# Mutating a nanobody against a RelE/ParE family toxin

The target is a type II toxin-antitoxin system RelE/ParE family toxin from Pirellulaceae.

Target sequence: MNYRFHPEAESELHEAYDYYEAKREGLGGRFGEAFREALARVLQRPLAWGLLEAPYRLCRLKRFPYGILYEPREEEVIIVAVMHLHRGPGYWKDRVGPQ

Starting nanobody, numbered sequentially along the chain: QVQLVESGGGPVEAGGSLRLSCAASGRTSGIYSMAWFRQAPGKEREFLSVLNELSLRTSIADSVKGRFTMSRDPAKITVYLQMNGLKPEDTAVYYCAAVRRLLRDGYSNPGVYDDWGQGTQVTVSS

Folding the sequences together gives this model.
Amino acid sequence: MNYRFHPEAESELHEAYDYYEAKREGLGGRFGEAFREALARVLQRPLAWGLLEAPYRLCRLKRFPYGILYEPREEEVIIVAVMHLHRGPGYWKDRVGPQ
Amino acid sequence: QVQLVESGGGPVEAGGSLRLSCAASGRTSGIYSMAWFRQAPGKEREFLSVLNELSLRTSIADSVKGRFTMSRDPAKITVYLQMNGLKPEDTAVYYCAAVRRLLRDGYSNPGVYDDWGQGTQVTVSS
């Protein structure tokens, strides 16, 4: 399954990685590991994870309060956000166009 | 540890094309980006291209934009450099490099890279 990042989702990945690395050396790497594992789950089974708001789905990272917010499409997955689970529930909506 | 092995270099006529490969092996799960550099005799290493292994975003140096393209194998940690319209000035040793941290920038600086291949020679004749 192919995928691509929204530019703002890529920024969020960097922000989260940097935040944890600043807390403790190597913790950014553990966040990155958890992210890779979650991304693998999304790509293996794009329709398996919970609907947040159709067609957008959320796959949570293990051990970190983050999730991958994505749109499954027929031939690719669009990564819309690397979302801290405590952010406002609709902050990402300006990244997506009219349905 | 990570080992990087470049291949695909060799002699080529001006105007020709080559495709370089870099295969990563060992503990590849810690690689966040893969890059191509080159070094001509008497010159410093020149940044050519970088690919982020998570976001799949690529950047390419202005000096080779339009002629060189970086890509990856989706099945494994292998990256390619497609080189078209080769010129004698492109004669150099081409190096693959990897970084084990997620960086926002600084990819043109060889000092940020954790692993380097041995290089593959490209020689462009007129």

Every structure and every change in binding here is computed, not measured.

## Candidate 1: G30D/L54P/R57Y

If G30D/L54P/R57Y is made in the starting nanobody, our baseline, binding is likely to be much poorer. In the binder's CDR2 loop, L54 rests against target L13, F35 and R36 and forms a backbone hydrogen bond with target Y3. Proline keeps all but the R36 contact. Nearby, R57Y gives up a salt bridge to target E10, a plausible cost, while CDR1 position 30 only grazes R36 before and after.

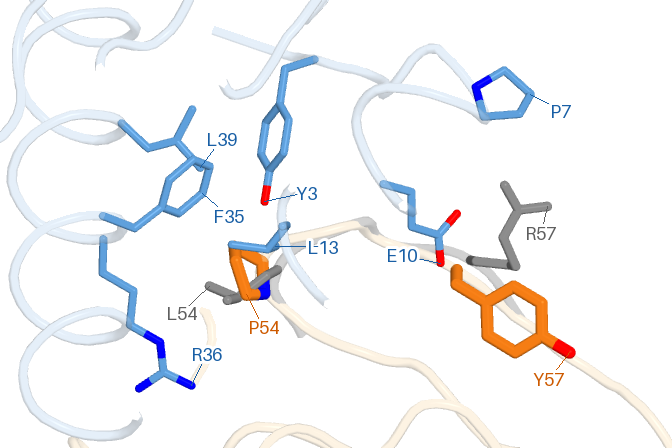
L54P and R57Y near target Y3, E10, L13, F35 and R36, with old side chains gray, new ones orange and target residues blue. The close-ups each come from a single predicted structure, whose polar contacts are dashed; the description keeps to bonds found in a majority of the models.

## Candidate 2: G30W/L102D

The G30W/L102D variant is predicted to lose much of its affinity. It cannot be placed reliably on the target, so we reason from the baseline. There, CDR3 residue L102 lies against L13, H14 and Y17 of a target helix, where aspartate would probably pay to bury its charge. Tryptophan also adds bulk beside target R36.

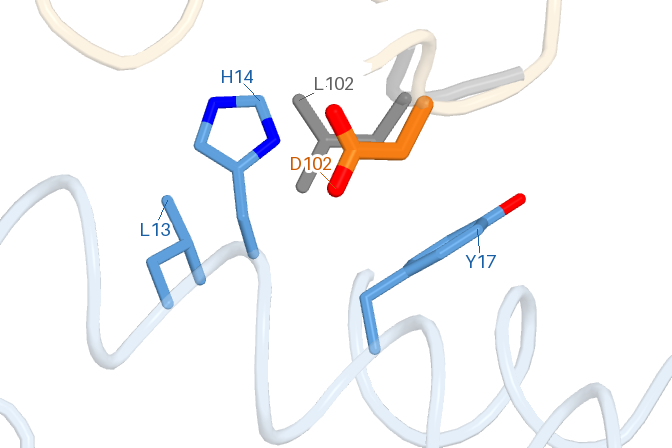
L102D laid onto the baseline pose beside target L13, H14 and Y17.

## Candidate 3: S29D/L54E

The model says S29D/L54E greatly weakens the interface, and it finds no dependable binding position. In the baseline, S29 of CDR1 makes a backbone hydrogen bond with target R36. Acidic residues might seem suited to that arginine, but glutamate at binder position 54 would also face the target's nonpolar L13 and F35.

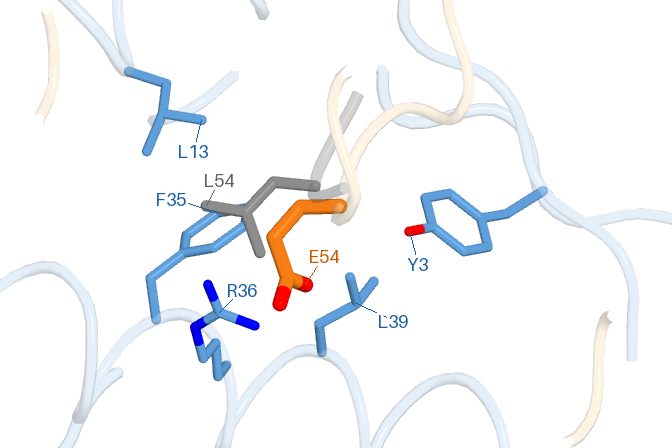
L54E overlaid on the baseline pose among target Y3, L13, F35 and R36.

## Candidate 4: L54R/S55G/L56S

With L54R/S55G/L56S, binding is likely to be far poorer. The new arrangement is uncertain, but each mutation alters a CDR2 contact. Arginine brings charge to the target's L13/F35 patch, glycine removes the side chain that touches target F5 and hydrogen bonds to E10, and serine offers target Y3 less surface than leucine does.

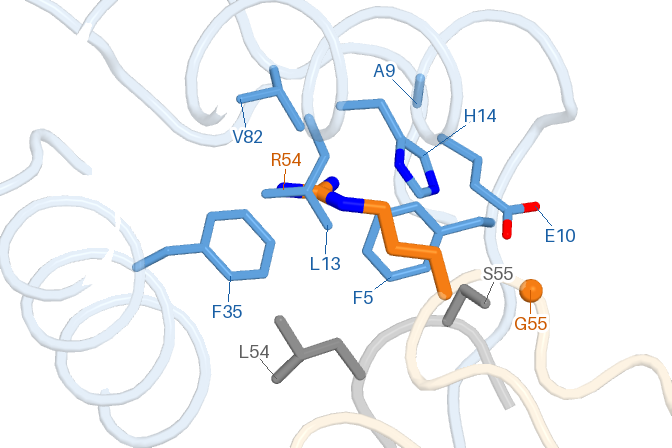
L54R and S55G placed on the baseline pose near target F5, E10, L13 and F35.

## Candidate 5: S29D/L54N

The S29D/L54N variant is expected to lose affinity sharply, and no trustworthy complex emerges. Asparagine is neutral and close to leucine in size, but its polar amide may still be a poor match for target L13 and F35. Because S29D, beside target R36, is again present, the blame cannot be assigned to either mutation.

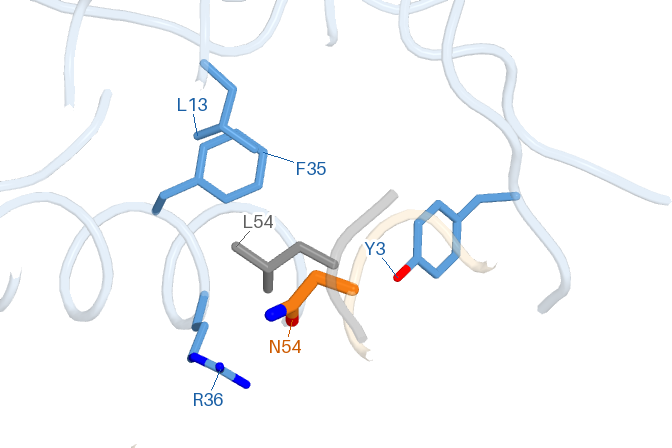
L54N superimposed on the baseline pose with target Y3, L13, F35 and R36.

## Candidate 6: L56M/R104D

According to the model, L56M/R104D severely weakens the interface. The binder's R104, in CDR3, leans on target H14 and forms a salt bridge with D18. Aspartate holds neither contact and may be repelled by D18. The nanobody shifts, with M56 reaching target R36 and making a backbone hydrogen bond with Y3. Other contacts form too, but binder S29 and I31 lose their backbone bonds to R36, and L54 loses its bond to Y3.

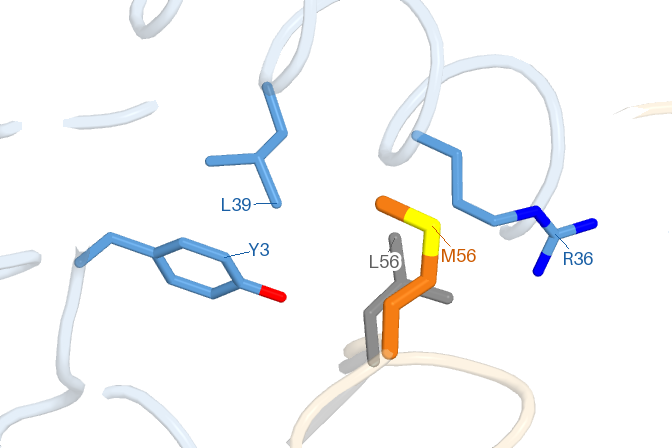
L56M near target Y3, R36 and L39, with the old binder laid onto the new pose.

## Candidate 7: Y32R/L56E

If Y32R/L56E is introduced, binding is likely to be much worse. CDR1 residue Y32 normally covers target Y17 and G32, whereas arginine meets H14 and pairs with D18. Binder position 56 moves from target Y3 to R36. The nanobody again shifts and sheds the backbone bonds of its S29, I31 and L54, suggesting that a new salt bridge does not make up for the original fit.

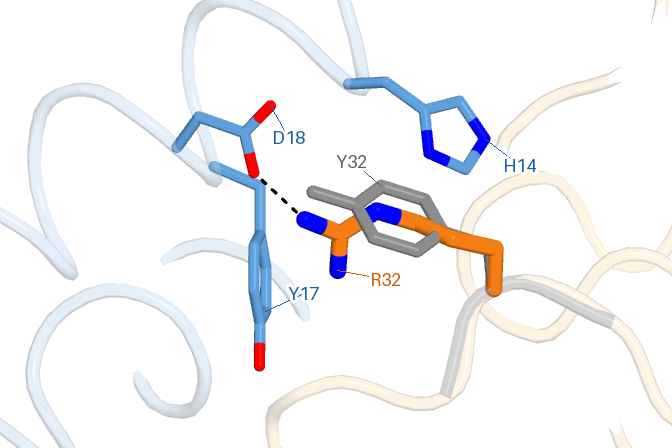
Y32R beside target H14, Y17 and D18, with the old binder overlaid on the new pose.

## Candidate 8: L56S/R57F/L102F

The L56S/R57F/L102F variant suffers a large loss of predicted affinity, and its placement is unresolved. Judging from the baseline, serine would reduce packing against target Y3, and F57 cannot form a salt bridge with target E10. In CDR3, F102 stays hydrophobic but may be too bulky for leucine's place on the helix.

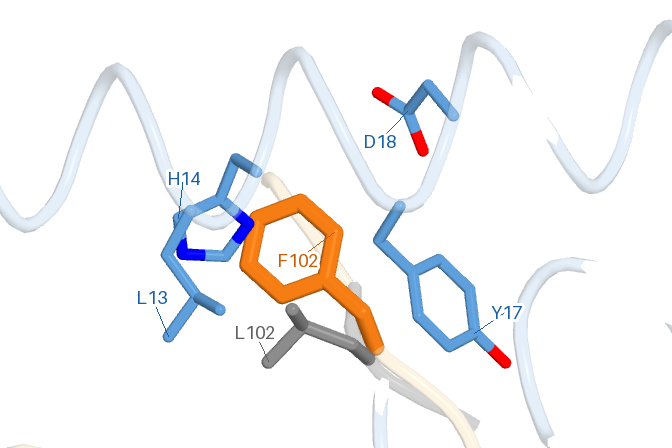
L102F laid onto the baseline pose against target L13, H14, Y17 and D18.

## Candidate 9: L54V/R101A/L103H

The model says L54V/R101A/L103H leaves a far weaker interface, with no well-defined geometry. Valine is shorter than leucine and may fit less snugly against target L13 and F35. CDR3 residues R101 and L103 only brush target Y17 and H14, respectively, although replacing them could alter the loop's shape.

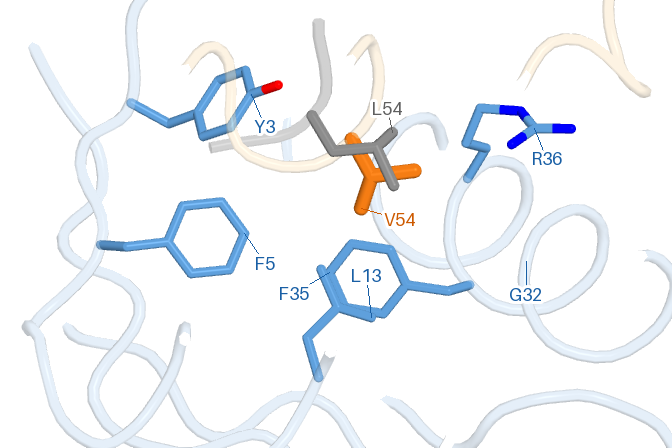
L54V with target Y3, L13, F35 and R36.

## Candidate 10: Y32F/S55V/R104W

With Y32F/S55V/R104W, binding is likely to fall steeply. Binder F32 leaves target Y17 and lies along G29, G32, E33 and R36. V55 retains packing against target F5 and E10 but drops the hydrogen bond. W104 touches and hydrogen bonds to target H14, yet the D18 salt bridge is gone. Binder L102 also lets go of target L13 and H14, and S29 loses its bond to R36, so a loosened CDR3 may be part of the explanation.

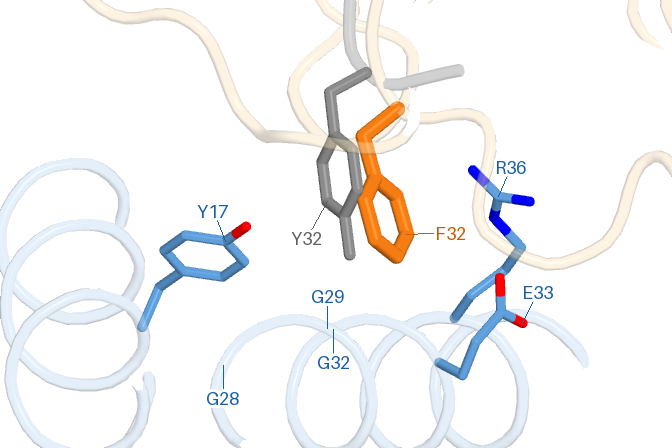
Y32F among target Y17, G29, G32, E33 and R36.

## Candidate 11: S33F/L102Y/L103H

The S33F/L102Y/L103H variant is computed to lose a great deal of affinity. CDR1 position 33 has no lasting target contact in either form, and H103 loses leucine's faint touch on target H14. Y102 keeps H14 but misses L13 and Y17. The binder shifts and the backbone bonds of its S29, I31 and L54 break, perhaps because the larger rings do not fit the original arrangement.

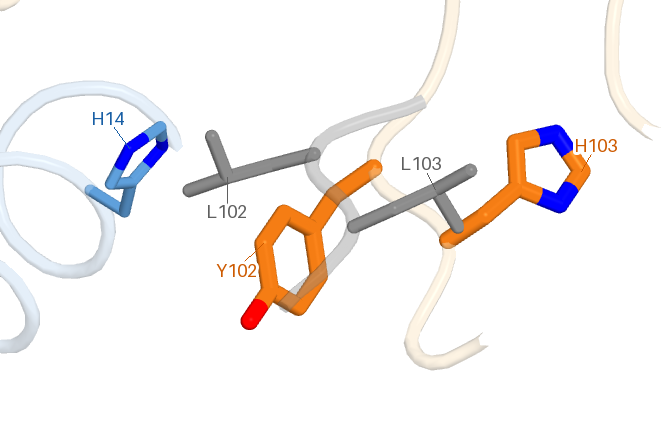
L102Y and L103H near target H14, with the old binder placed on the new pose.

## Candidate 12: L54I/L56N/R101E

In the model, L54I/L56N/R101E weakens the interface drastically and leaves no convincing complex. Isoleucine branches closer to the backbone than leucine, which may spoil the fit against target L13 and F35. Alternatively, the cost could come from polar asparagine beside target Y3 or from the charge reversal in CDR3.

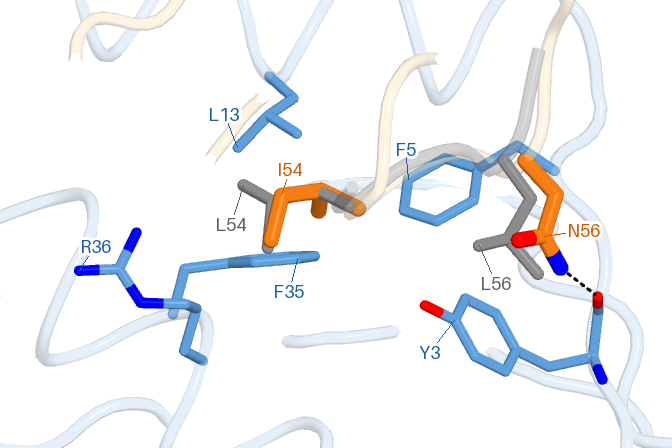
L54I and L56N near target Y3, L13, F35 and R36.

## Candidate 13: R101Y/R104H

If R101Y/R104H is made, binding is likely to be far weaker. Both CDR3 arginines are replaced, and the binder's position becomes uncertain. Histidine is shorter and mostly uncharged, so it probably cannot sustain R104's salt bridge to target D18. The slight contact between R101 and target Y17 offers less of an explanation.

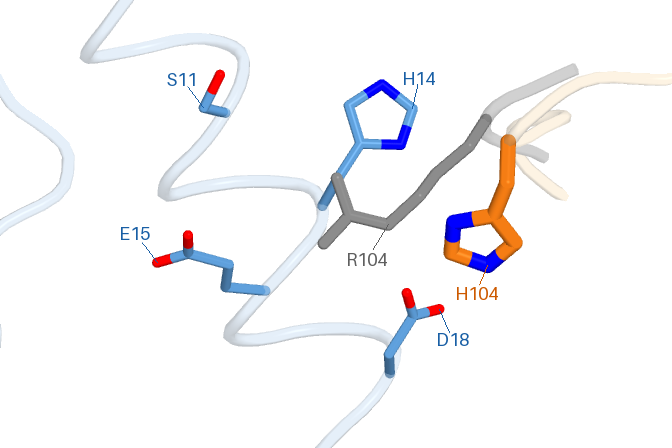
R104H overlaid on the baseline pose beside target S11, H14, E15 and D18.

## Candidate 14: L54Q/S55N

The L54Q/S55N variant shows a large drop in modelled affinity, without a reliable bound structure. Glutamine would put a polar group against target L13 and F35. Asparagine can hydrogen bond as serine does, but it may crowd the space by target F5 and E10.

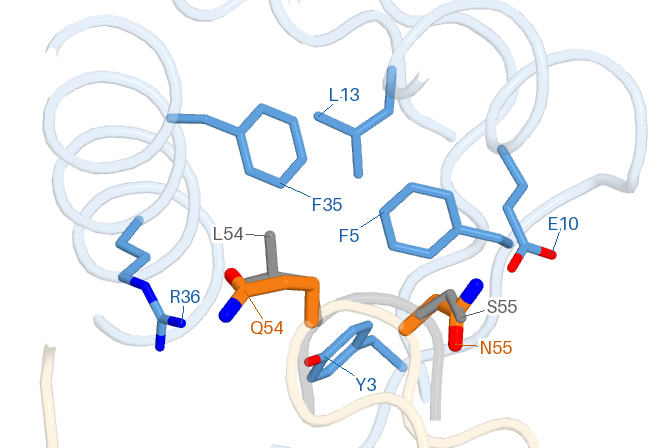
L54Q and S55N laid onto the baseline pose near target F5, E10, L13 and F35.

## Candidate 15: Y32T/L56F/R104H

The model says Y32T/L56F/R104H greatly weakens the interface, and it cannot settle where the binder sits. Threonine probably lacks the reach to span target Y17 and G32. Phenylalanine changes the shape presented to target Y3, and histidine again puts the salt bridge to target D18 at risk.

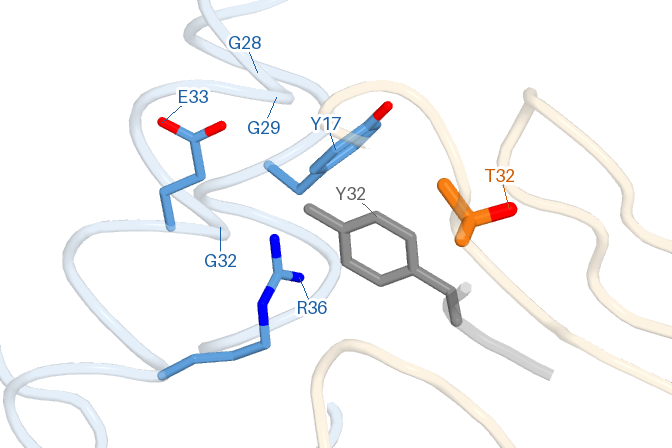
Y32T with target Y17, G29, G32 and R36.

## Candidate 16: L54F/L56M

With L54F/L56M, binding is likely to be much poorer. Binder F54 retains the backbone bond to target Y3 and the packing against L13, F35 and R36, while M56 still rests on Y3. The contacts do not explain this loss: keeping the same neighbors does not guarantee an equally good fit.

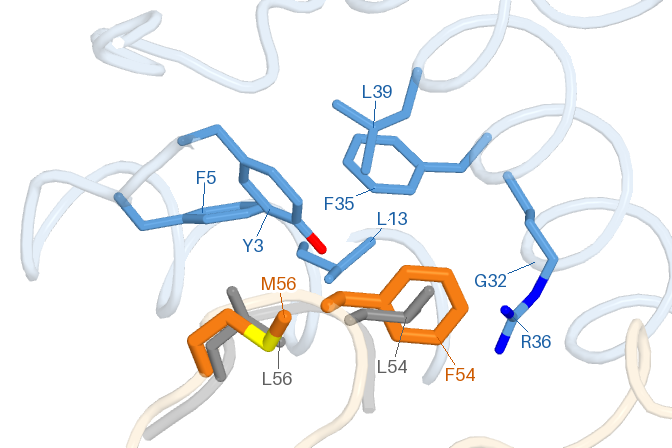
L54F and L56M against target Y3, L13, F35 and R36.

## Candidate 17: L54F/R101K

The L54F/R101K variant is predicted to lose affinity heavily, so the starting nanobody remains the baseline. Here F54 keeps target Y3, L13 and R36 but misses F35. K101 preserves both the positive charge and the glancing contact with target Y17. Two losses with different, mild companions cast suspicion on L54F, though it is not tested alone.

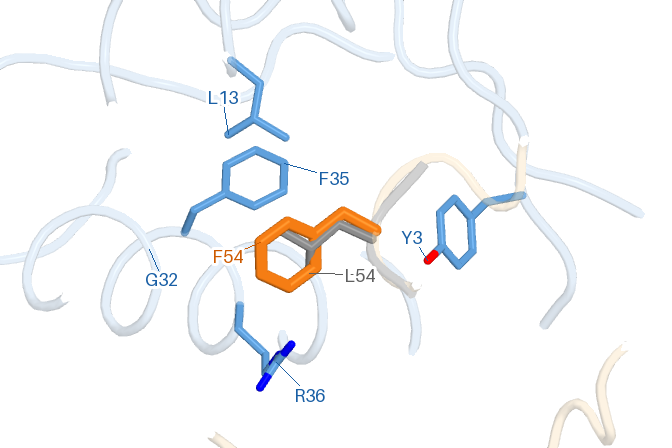
L54F beside target Y3, L13, F35 and R36.

## Candidate 18: Y32F/S55V/L103M

The model says Y32F/S55V/L103M strengthens the interface, and this becomes the baseline. Binder F32 trades target Y17 for G29 and keeps G32. Glycines leave a helix surface open, which may suit a flat ring. V55 touches target F5 and E10 without serine's hydrogen bond, and M103, like leucine, only skims target H14. Binder L102 gains a backbone hydrogen bond with target Y17, while R57 loses its packing against E10.

Candidate 10 shares Y32F/S55V, so the difference lies in keeping R104, adding M103, or both.

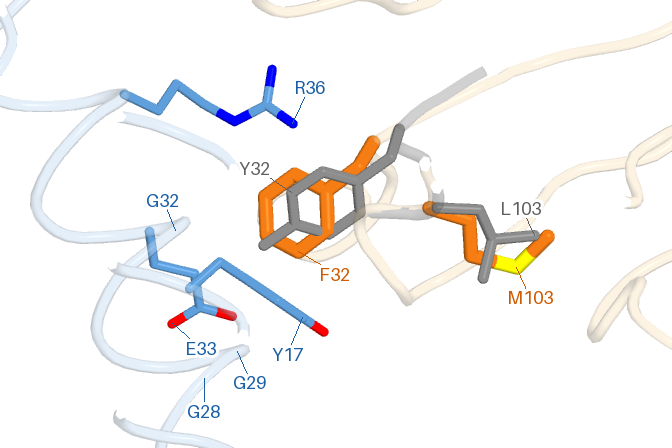
Y32F and L103M, shown with target Y17, G29, G32 and R36.

## Candidate 19: V55S/V99T

If V55S/V99T is made in the new baseline, binding is likely to be better, and both mutations are kept. Returning to serine restores the hydrogen bond to target E10. Binder R57 settles against E10 again, and F32 adds contact with target Y17. CDR3 position 99 has no persistent target contact in either form. The restored hydroxyl is a plausible cause, but an indirect effect of T99 cannot be excluded.

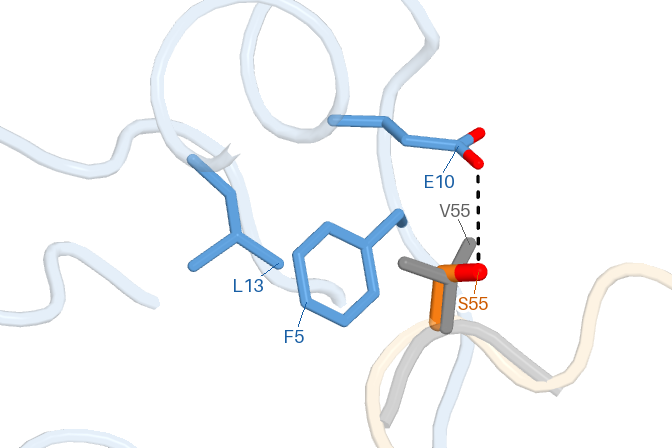
V55S beside target F5, E10 and L13.

## The resulting design: Y32F/V99T/L103M

Candidate 19 is the best overall. It differs from the start by Y32F/V99T/L103M and is predicted to bind far better, with a confidently modelled interface.

Final sequence: QVQLVESGGGPVEAGGSLRLSCAASGRTSGIFSMAWFRQAPGKEREFLSVLNELSLRTSIADSVKGRFTMSRDPAKITVYLQMNGLKPEDTAVYYCAATRRLMRDGYSNPGVYDDWGQGTQVTVSS

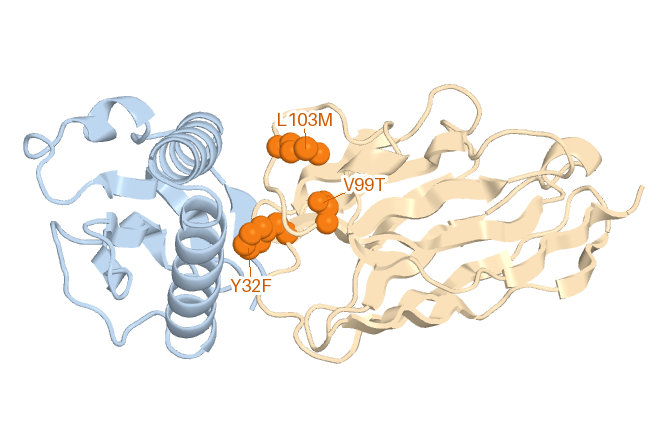
The final complex, with the target pale blue, the binder pale orange and the side chains of Y32F/V99T/L103M as orange spheres.

## What this target wants from a binder

Every candidate combines mutations, so preferences at single positions are inferences.

In CDR2, the predictions favor L54 against target L13 and F35, and L56 against target Y3. A small hydrogen bond donor, S55, and a positive charge, R57, suit target E10, although valine at 55 can be tolerated. In CDR3, they favor L102 against target L13, H14 and Y17, with R104 reaching target D18. In CDR1, they favor an aromatic ring at 32 over target Y17, G29 and G32. The binder's F32, T99 and M103 do well together, though the last two make little direct contact.

The favored pose also has backbone hydrogen bonds from binder S29 and I31 to target R36, and from binder E53 and L54 to target Y3. The predictions argue against shifting that pose, removing the salt bridges, placing acidic or aromatic residues at binder position 102, or replacing L54, even with another hydrophobic side chain.